The surface we are covering is a stretch of beta sheet, its exposed edge and the helices on either side. It belongs to a STAS/SEC14 domain-containing protein from Asticcacaulis, and our sequence may be just one domain of it.

Here is the target: MSQKYRLSVYLDDIHSILIARVFGPMPSAELCDRFIEAYAEIGEPWRYDRLIDFRRYTGHLEDEDRERFAQTWAEWTRNVPEGRRVAFVTHDAVEEDSIQRDYASFPKDTMRNFYTADEALDWLTGRSGEVEFVPLALRA

And here is the starting binder, a 75-residue miniprotein: MKKMKWILISFGGKIYPFRYLDLDSDDDDDDDDDDDDDEIVVSPSEFLSRYAELADEDDDDDLKEWLRLFLRLNQ

Here is the predicted structure of the unmutated complex.
Amino acid sequence: MSQKYRLSVYLDDIHSILIARVFGPMPSAELCDRFIEAYAEIGEPWRYDRLIDFRRYTGHLEDEDRERFAQTWAEWTRNVPEGRRVAFVTHDAVEEDSIQRDYASFPKDTMRNFYTADEALDWLTGRSGEVEFVPLALRA
Amino acid sequence: MKKMKWILISFGGKIYPFRYLDLDSDDDDDDDDDDDDDEIVVSPSEFLSRYAELADEDDDDDLKEWLRLFLRLNQ
Repeated sequence: MSQKYRLSVYLDDIHSILIARVFGPMPSAELCDRFIEAYAEIGEPWRYDRLIDFRRYTGHLEDEDRERFAQTWAEWTRNVPEGRRVAFVTHDAVEEDSIQRDYASFPKDTMRNFYTADEALDWLTGRSGEVEFVPLALRA
Repeated sequence: MKKMKWILISFGGKIYPFRYLDLDSDDDDDDDDDDDDDEIVVSPSEFLSRYAELADEDDDDDLKEWLRLFLRLNQ
């Protein structure tokens, strides 16, 4: 009997913030599919700053699924002029290769990693002046 | 197909609309039920009570964390 896994998505339309949380050992391809499905149901997900919480995720997202999602996002946002802030919340340090791959795949968005949801949310709302990490691709 | 649901939370004398997407539901919703999602207004404690009955241990922690972040946003 396999362990439960889930994706939950909440939208705060007052602050234009989307919160997604991933739980359990969700297979990589299915995680990609569920994000695509959720974003398609939302309609215009690029209009939100996004908090993606991986702290309860026990699976592993494979490169081919990351690329498939990135291609879908690029198609959706072809004519969208401005990006948003995306905060990833994890328990682990994020490797530079993973960060650089995300910048290359999502060139309009500003992406940062955090260890707590509070820090991530403060950054998304502009309340955090204490922790600042600007992606190198956006500085160029 | 999953559908967005509206949640209205009454807090501090104001009503805050959210939407959530429940992707774990396998219920077939091809019924023609007229779901009026944006008319359910709950307090934070009523919100937790409503969803705690549907949640296992992990779901309950998710709802509490989300509500905590929501209250942080609106202080």

The binder lays its second strand along the sheet's edge and its second helix across the face. Each trial mutates the parent sequence, meaning the best design so far. Every structure and every verdict on binding comes from computation, with nothing measured.

We begin in the binder's second helix. With Trp66 to Phe, predicted binding holds steady. Both rings rest against the target's Tyr10, so the smaller one seems sufficient, but we keep the parent sequence.

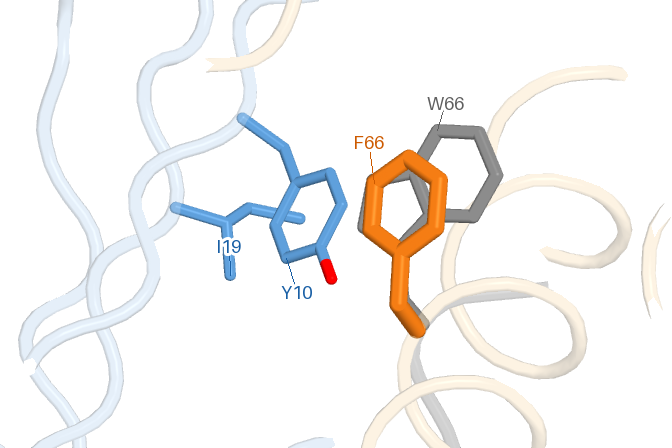
Trp66 to Phe near the target's Tyr10 and Ile19, with the old side chain gray, the new one orange and target residues blue. Dashes in these pictures mark polar contacts in a single prediction; some don't hold up in repeat predictions, and the text doesn't count them.

In trial two, the binder bearing Asp56 to Ile and Leu73 to Phe is predicted to engage the target less tightly than the parent sequence does. Loop residue Asp56 had a salt bridge to the target's Lys4, and helical Leu73 nestled among its His15, Ile17 and Leu121. The mutant cannot be placed reliably, so lost charge and crowding are only guesses.

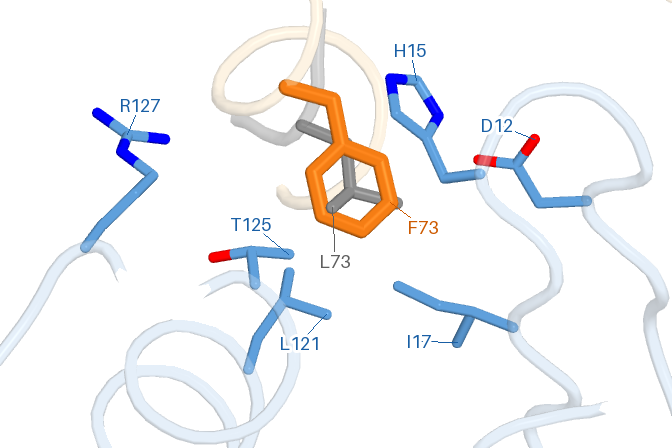
Leu73 to Phe, with the target's His15, Ile17 and Leu121.

Against the parent sequence, Leu23 to Phe, on the binder's strand, likely wins on binding. Leucine touched the target's Leu7 and Arg34. Phenylalanine keeps both, reaches Glu37 and adds a backbone hydrogen bond to Leu7. The broader side chain probably fills the space between sheet and helix, steadying the strand. We carry it forward.

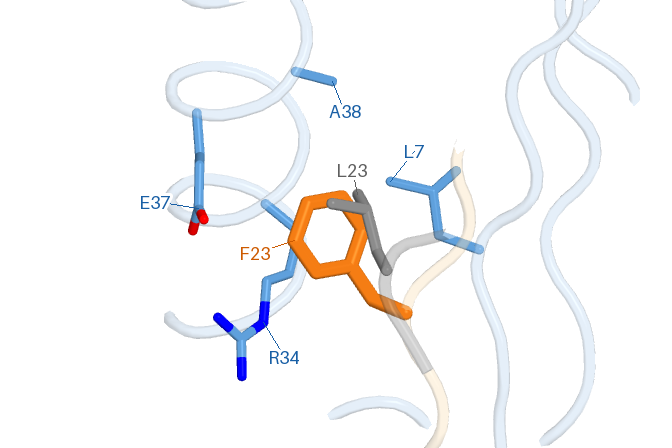
Leu23 to Phe, with the target's Leu7, Arg34 and Glu37.

Now to the loop just beyond. With Ser25 to Asn, modelled binding is about the same. Both residues lie against the target's Lys4 and Tyr5 and hydrogen-bond to the Tyr5 backbone. Asparagine also reaches the backbone of Gln3, to no evident benefit, and serine stays.

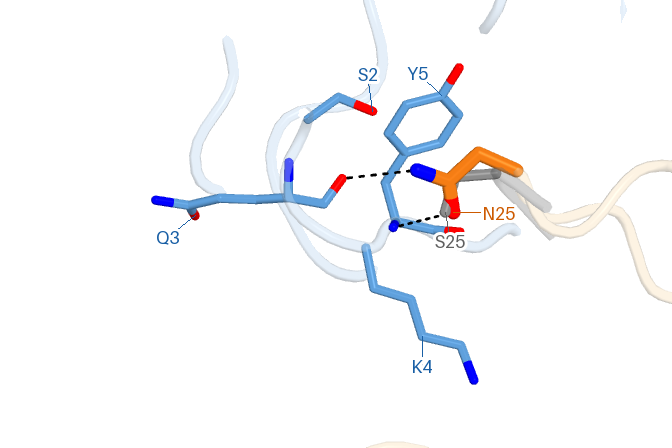
Ser25 to Asn, with the target's Gln3, Lys4 and Tyr5.

The binder bearing Phe18 to Met and Leu21 to Val, both on the strand, is expected to hold the target less tightly than the parent sequence does. Position 18 trades the target's Asp12 for Tyr10. Valine keeps the backbone pairing with the target's Val9 but loses Ala38. Shorter reach may matter, though we cannot separate the two mutations.

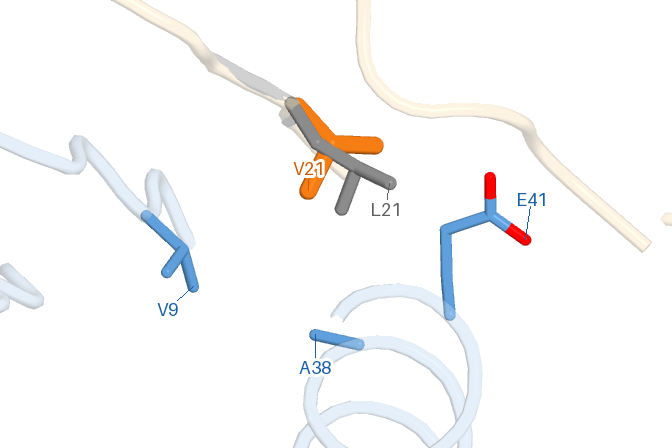
Leu21 to Val, with the target's Val9, Ala38 and Glu41.

Against the parent sequence, Asp59 to Glu with Asn74 to His likely wins on binding. Both sit in the second helix. The longer glutamate keeps the salt bridge to the target's Arg6 and now lies along that side chain. Asn74 only grazed the target, whereas histidine hydrogen-bonds to its Asp12 and leans on Ile14 and His15. Either could explain the gain, and both join the parent sequence.

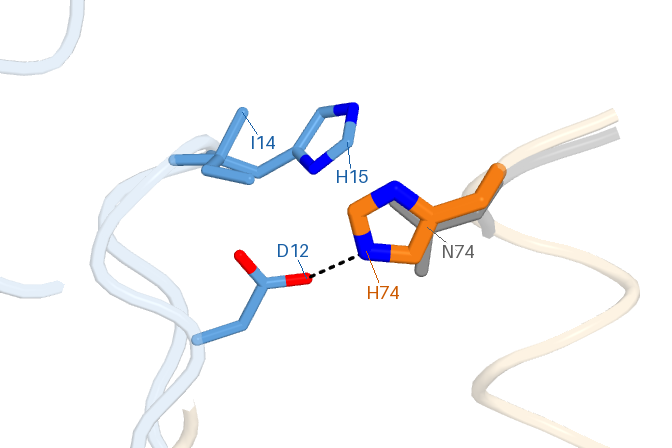
Asn74 to His, with the target's Asp12, Ile14 and His15.

Trial seven revisits Trp66 to Phe in this new background, and predicted binding holds steady. Phenylalanine touches the target's Ile19 as well as Tyr10, but the two aromatics still look interchangeable. Tryptophan remains.

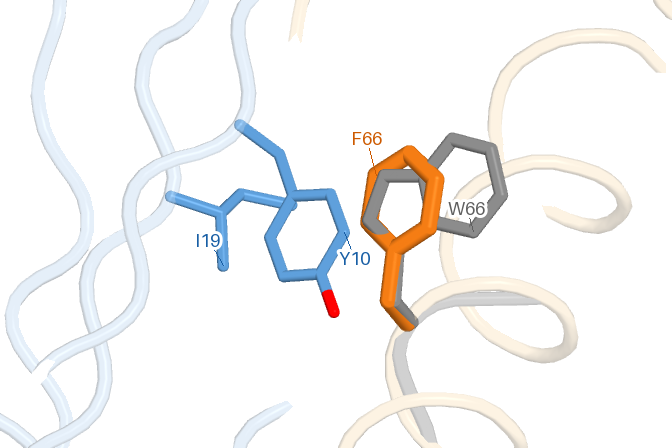
Trp66 to Phe, with the target's Tyr10 and Ile19.

The binder bearing Asp22 to Glu and Trp66 to Ala is modelled as engaging the target less tightly than the parent sequence does. On the strand, Asp22 touched the target's Ser8 and formed a salt bridge with Arg6; glutamate retains only Ser8. Alanine still meets the target's Tyr10, but offers far less surface than a ring. Either change could be responsible.

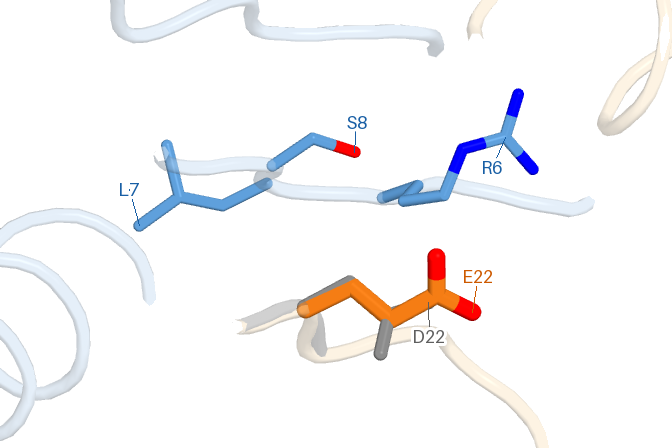
Asp22 to Glu, with the target's Arg6 and Ser8.

Against the parent sequence, Leu21 to Phe with Phe23 to Thr likely loses on binding, and by a wide margin. Both keep their backbone pairing. The ring at 21 meets the target's Val9 and Ala38 instead of Glu41. Threonine hydrogen-bonds to the target's Arg34 and Leu7 backbone, but gives up the snug fit against those residues and Glu37. Polar bonds may be poor payment for that cover, though bulk at 21 could also hurt.

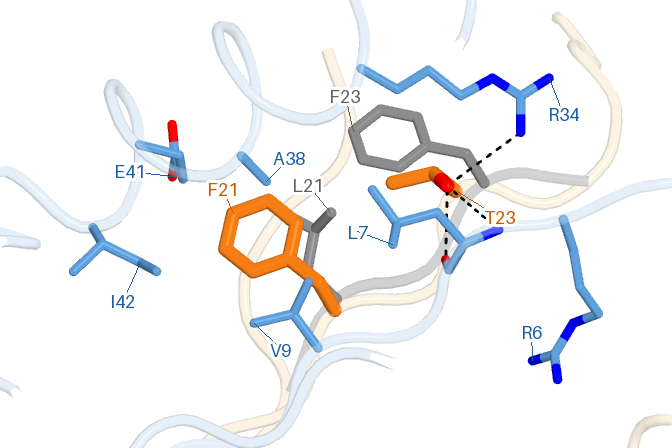
Phe23 to Thr and Leu21 to Phe, with the target's Leu7, Val9, Arg34 and Ala38.

With Leu21 to Ile alone, computed binding barely moves. The backbone still pairs with the target's Val9, while the side chain shifts from Glu41 to Ala38. A hydrophobe of the same size apparently serves equally well, and we keep leucine.

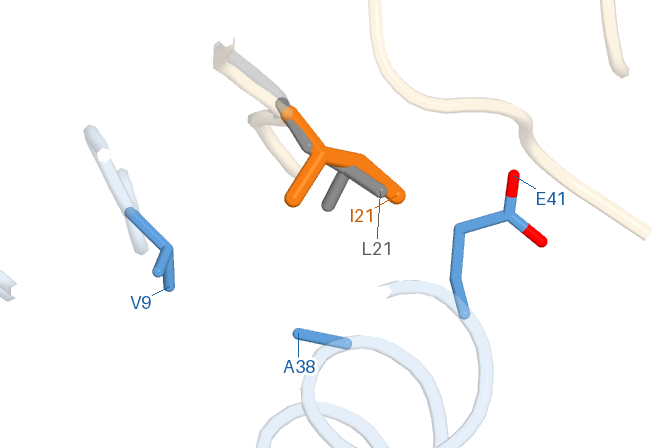
Leu21 to Ile, with the target's Val9, Ala38 and Glu41.

The binder bearing Ser25 to Glu, Trp66 to Thr and Leu69 to Met is predicted to grip less tightly than the parent sequence does. Glutamate preserves serine's contacts. Threonine stays by the target's Tyr10 and hydrogen-bonds to Arg21, while methionine adds the target's Leu51 to Ile19, Ala117 and Leu121. Losing the ring at 66 is a plausible cost, but this trial does not isolate it.

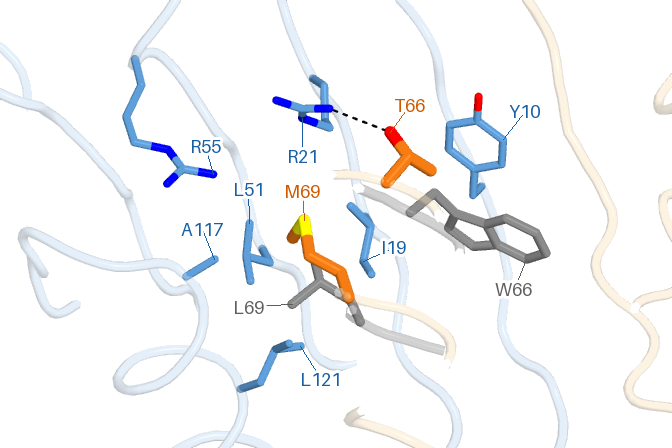
Leu69 to Met and Trp66 to Thr, with the target's Tyr10, Ile19, Arg21, Leu51 and Leu121.

Against the parent sequence, Arg19 to Asp likely loses heavily on binding. This strand arginine paired its backbone with the target's Leu11, formed a salt bridge with Asp13 and hydrogen-bonded to Tyr48. Aspartate loses all of that and merely brushes Tyr10, and the binder's Met4 lets go too. A short acid where the target presents its own acid probably unseats this end of the interface.

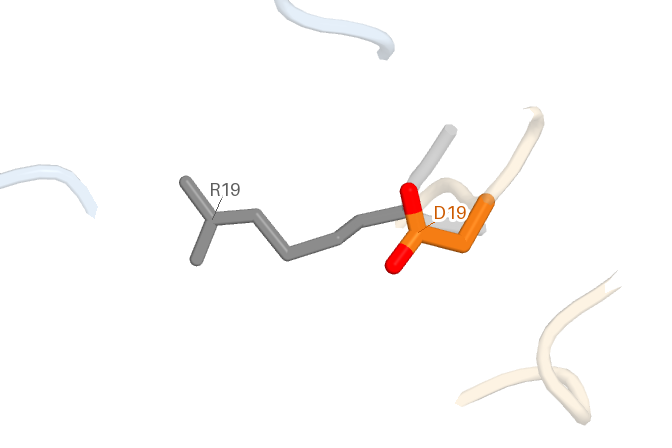
Arg19 to Asp, with the old binder laid onto the new pose and no target residue close enough to draw.

Next door, with Phe18 to Tyr, predicted binding weakens. The ring stays against the target's Asp12 and gains a hydrogen bond to it, while the binder's Asp62 loses one to the target's Tyr10. These contacts do not clearly explain the drop.

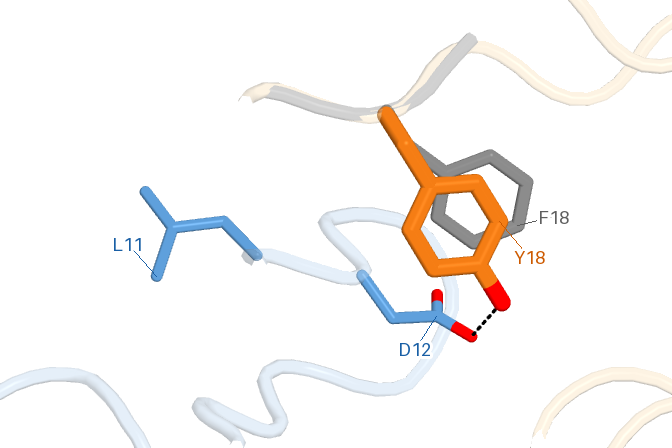
Phe18 to Tyr, with the target's Leu11 and Asp12.

The binder bearing Tyr20 to Met is expected to engage the target more tightly than the parent sequence does. Both strand residues touch the target's Tyr10, but now the binder's Phe18, Asp62 and Leu63 settle against it too. Perhaps the slimmer, flexible methionine lets its neighbours close in. It enters the parent sequence.

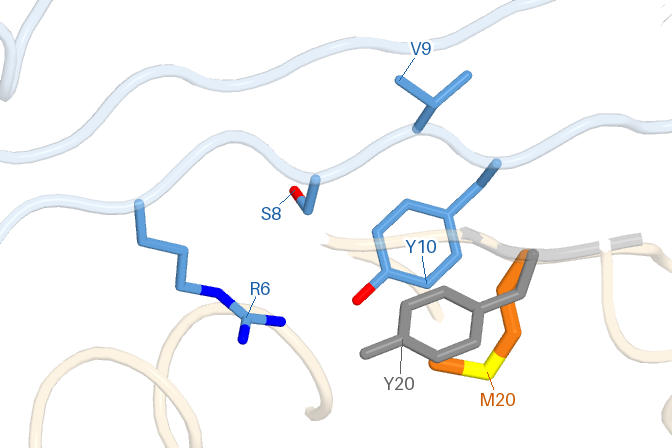
Tyr20 to Met, with the target's Ser8 and Tyr10.

Against the parent sequence, Phe23 to Ile with Asp24 to Glu likely loses on binding. Isoleucine still touches the target's Leu7, but drops the backbone bond to it and the contacts with Arg34 and Glu37. Glutamate gains a salt bridge to the target's Lys4, where aspartate was hardly engaged. The missing ring is the natural suspect, given trial three, though both positions changed.

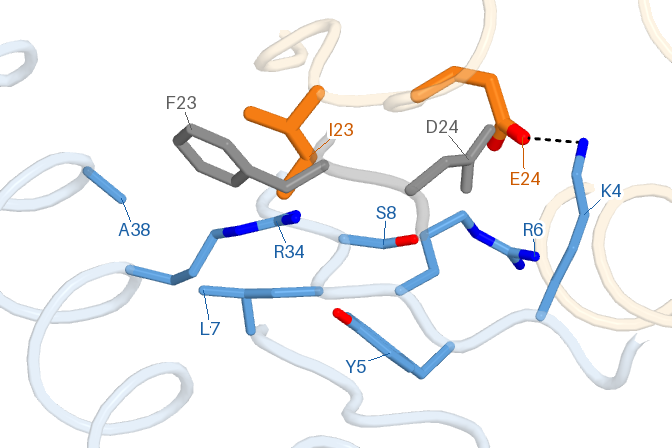
Phe23 to Ile and Asp24 to Glu, with the target's Lys4, Arg6, Leu7 and Arg34.

We move to the binder's N-terminal loop. With Met4 to Ile, predicted binding weakens sharply. Methionine spanned the target's Leu11 and Glu41, its backbone hydrogen-bonding to the latter. Isoleucine keeps only a touch on Glu41. Reaching Leu11 seems to take a long, unbranched side chain.

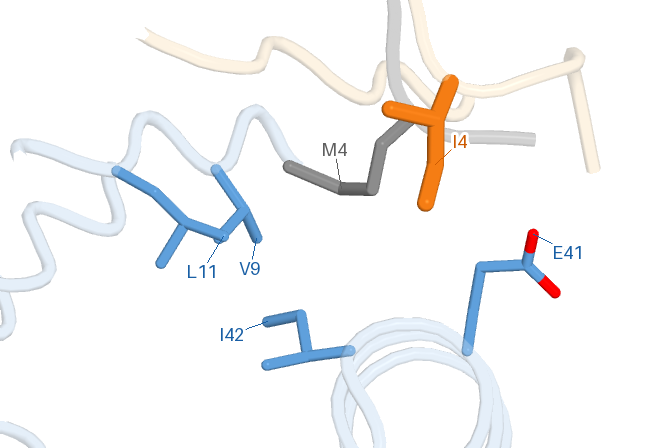
Met4 to Ile, with the target's Leu11 and Glu41.

The binder bearing Lys3 to Pro is modelled as holding the target less tightly than the parent sequence does. Either residue only skims the target's Glu41, but neighbouring Met4 loses its backbone bond to that glutamate, even as it gains Ile42. Proline may constrain the loop unfavourably.

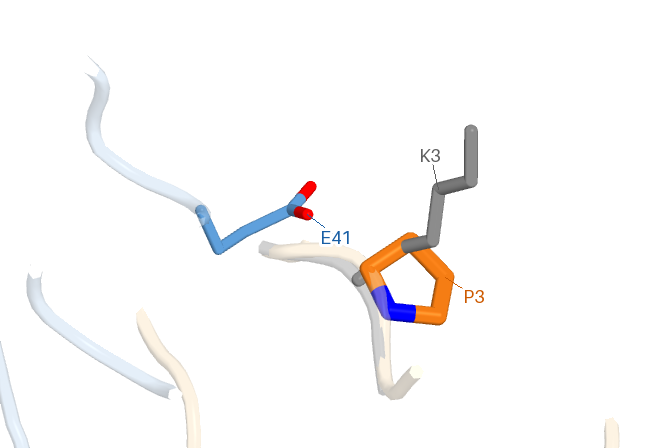
Lys3 to Pro, with the target's Glu41.

Against the parent sequence, the combination of Asp22 to Val, Asp24 to Ser and Trp66 to Phe likely wins on binding. Valine gives up the salt bridge to the target's Arg6 but still lies against it and Ser8. Serine remains peripheral, and phenylalanine keeps the target's Tyr10 and Ile19. The binder's Asp61 and Glu65 gain salt bridges to the target's Arg21 and Arg55 respectively, while Asp62 loses its bridge to Arg21. Valine's preference for strands may help, and Phe66 was neutral in earlier backgrounds, but no single mutation can claim the credit. All three go forward.

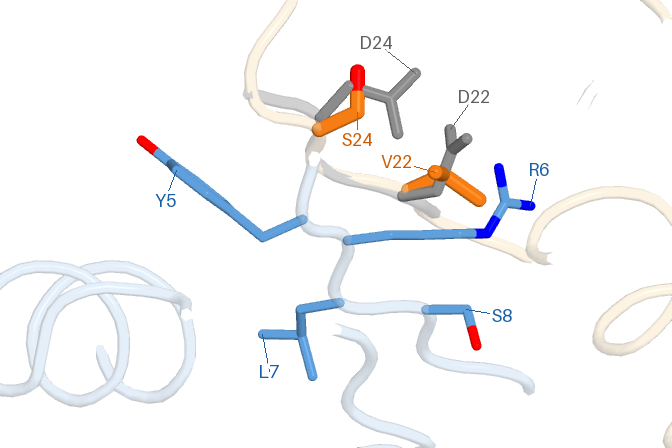
Asp22 to Val and Asp24 to Ser, with the target's Tyr5, Arg6 and Ser8.

With Leu21 to Ile, Ser45 to Ala and Leu63 to Lys, predicted binding holds steady. Isoleucine keeps the backbone pairing and leans on the target's Val9 instead of Ala38. Position 45, in the first helix, makes no lasting contact either way, and position 63 stays at the fringe near the target's Tyr10. The parent sequence stands.

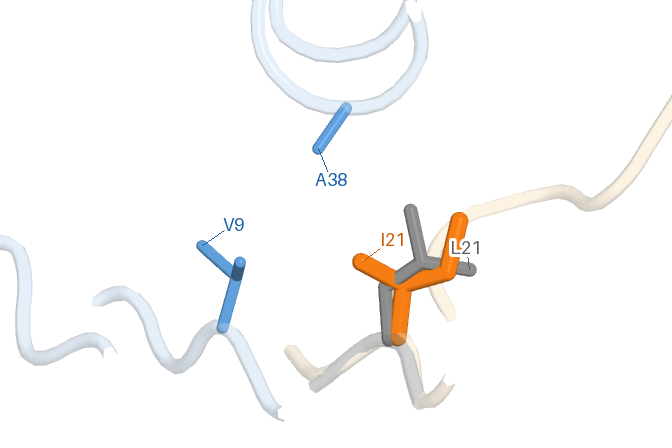
Leu21 to Ile, with the target's Val9 and Ala38.

So the best design comes from trial eighteen. It carries Met20, Val22, Phe23, Ser24, Glu59, Phe66 and His74, has a confidently modelled interface, and is predicted to bind far better than the start.

Here is its sequence: MKKMKWILISFGGKIYPFRMLVFSSDDDDDDDDDDDDDEIVVSPSEFLSRYAELADEDEDDDLKEFLRLFLRLHQ

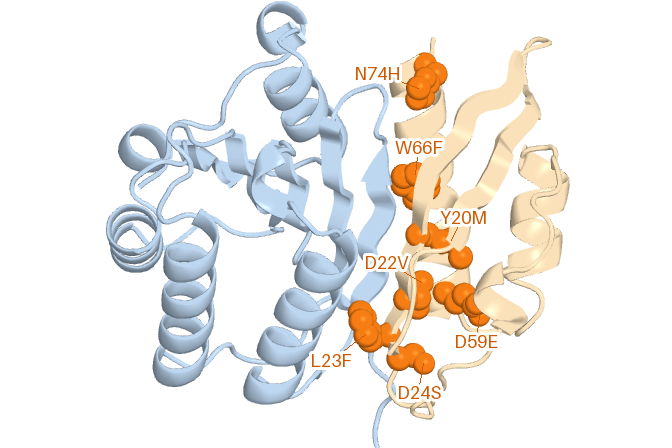
The whole final complex, with the target pale blue, the binder pale orange and side chains that differ from the start as orange spheres.

What does this target want? The predictions favor a strand whose backbone pairs with the target's Leu7, Val9 and Leu11. On that strand they favor arginine at 19 for the target's Asp13 and Tyr48, flexible methionine at 20 against Tyr10, leucine or isoleucine at 21, and phenylalanine at 23 between Leu7, Arg34 and Glu37. Alongside, the binder's Met4 should reach the target's Leu11 and Glu41.

On the helix, the favored design has an aromatic at 66 over the target's Tyr10 and Ile19, leucines at 69 and 73 against its Leu121, and histidine at 74 by its Asp12. The helix's acids face the target's Arg6, Arg21, Arg55 and Arg56, and its arginines face Asp118 and Asp122, though these pairings are not tested individually.

The predictions argue against aspartate at binder position 19, isoleucine at 4, proline at 3 and tyrosine at 18 and, less firmly, against giving up the rings at 23 and 66. Above all, they favor side chains that fit, since an extra hydrogen bond or salt bridge is no guarantee of a gain here.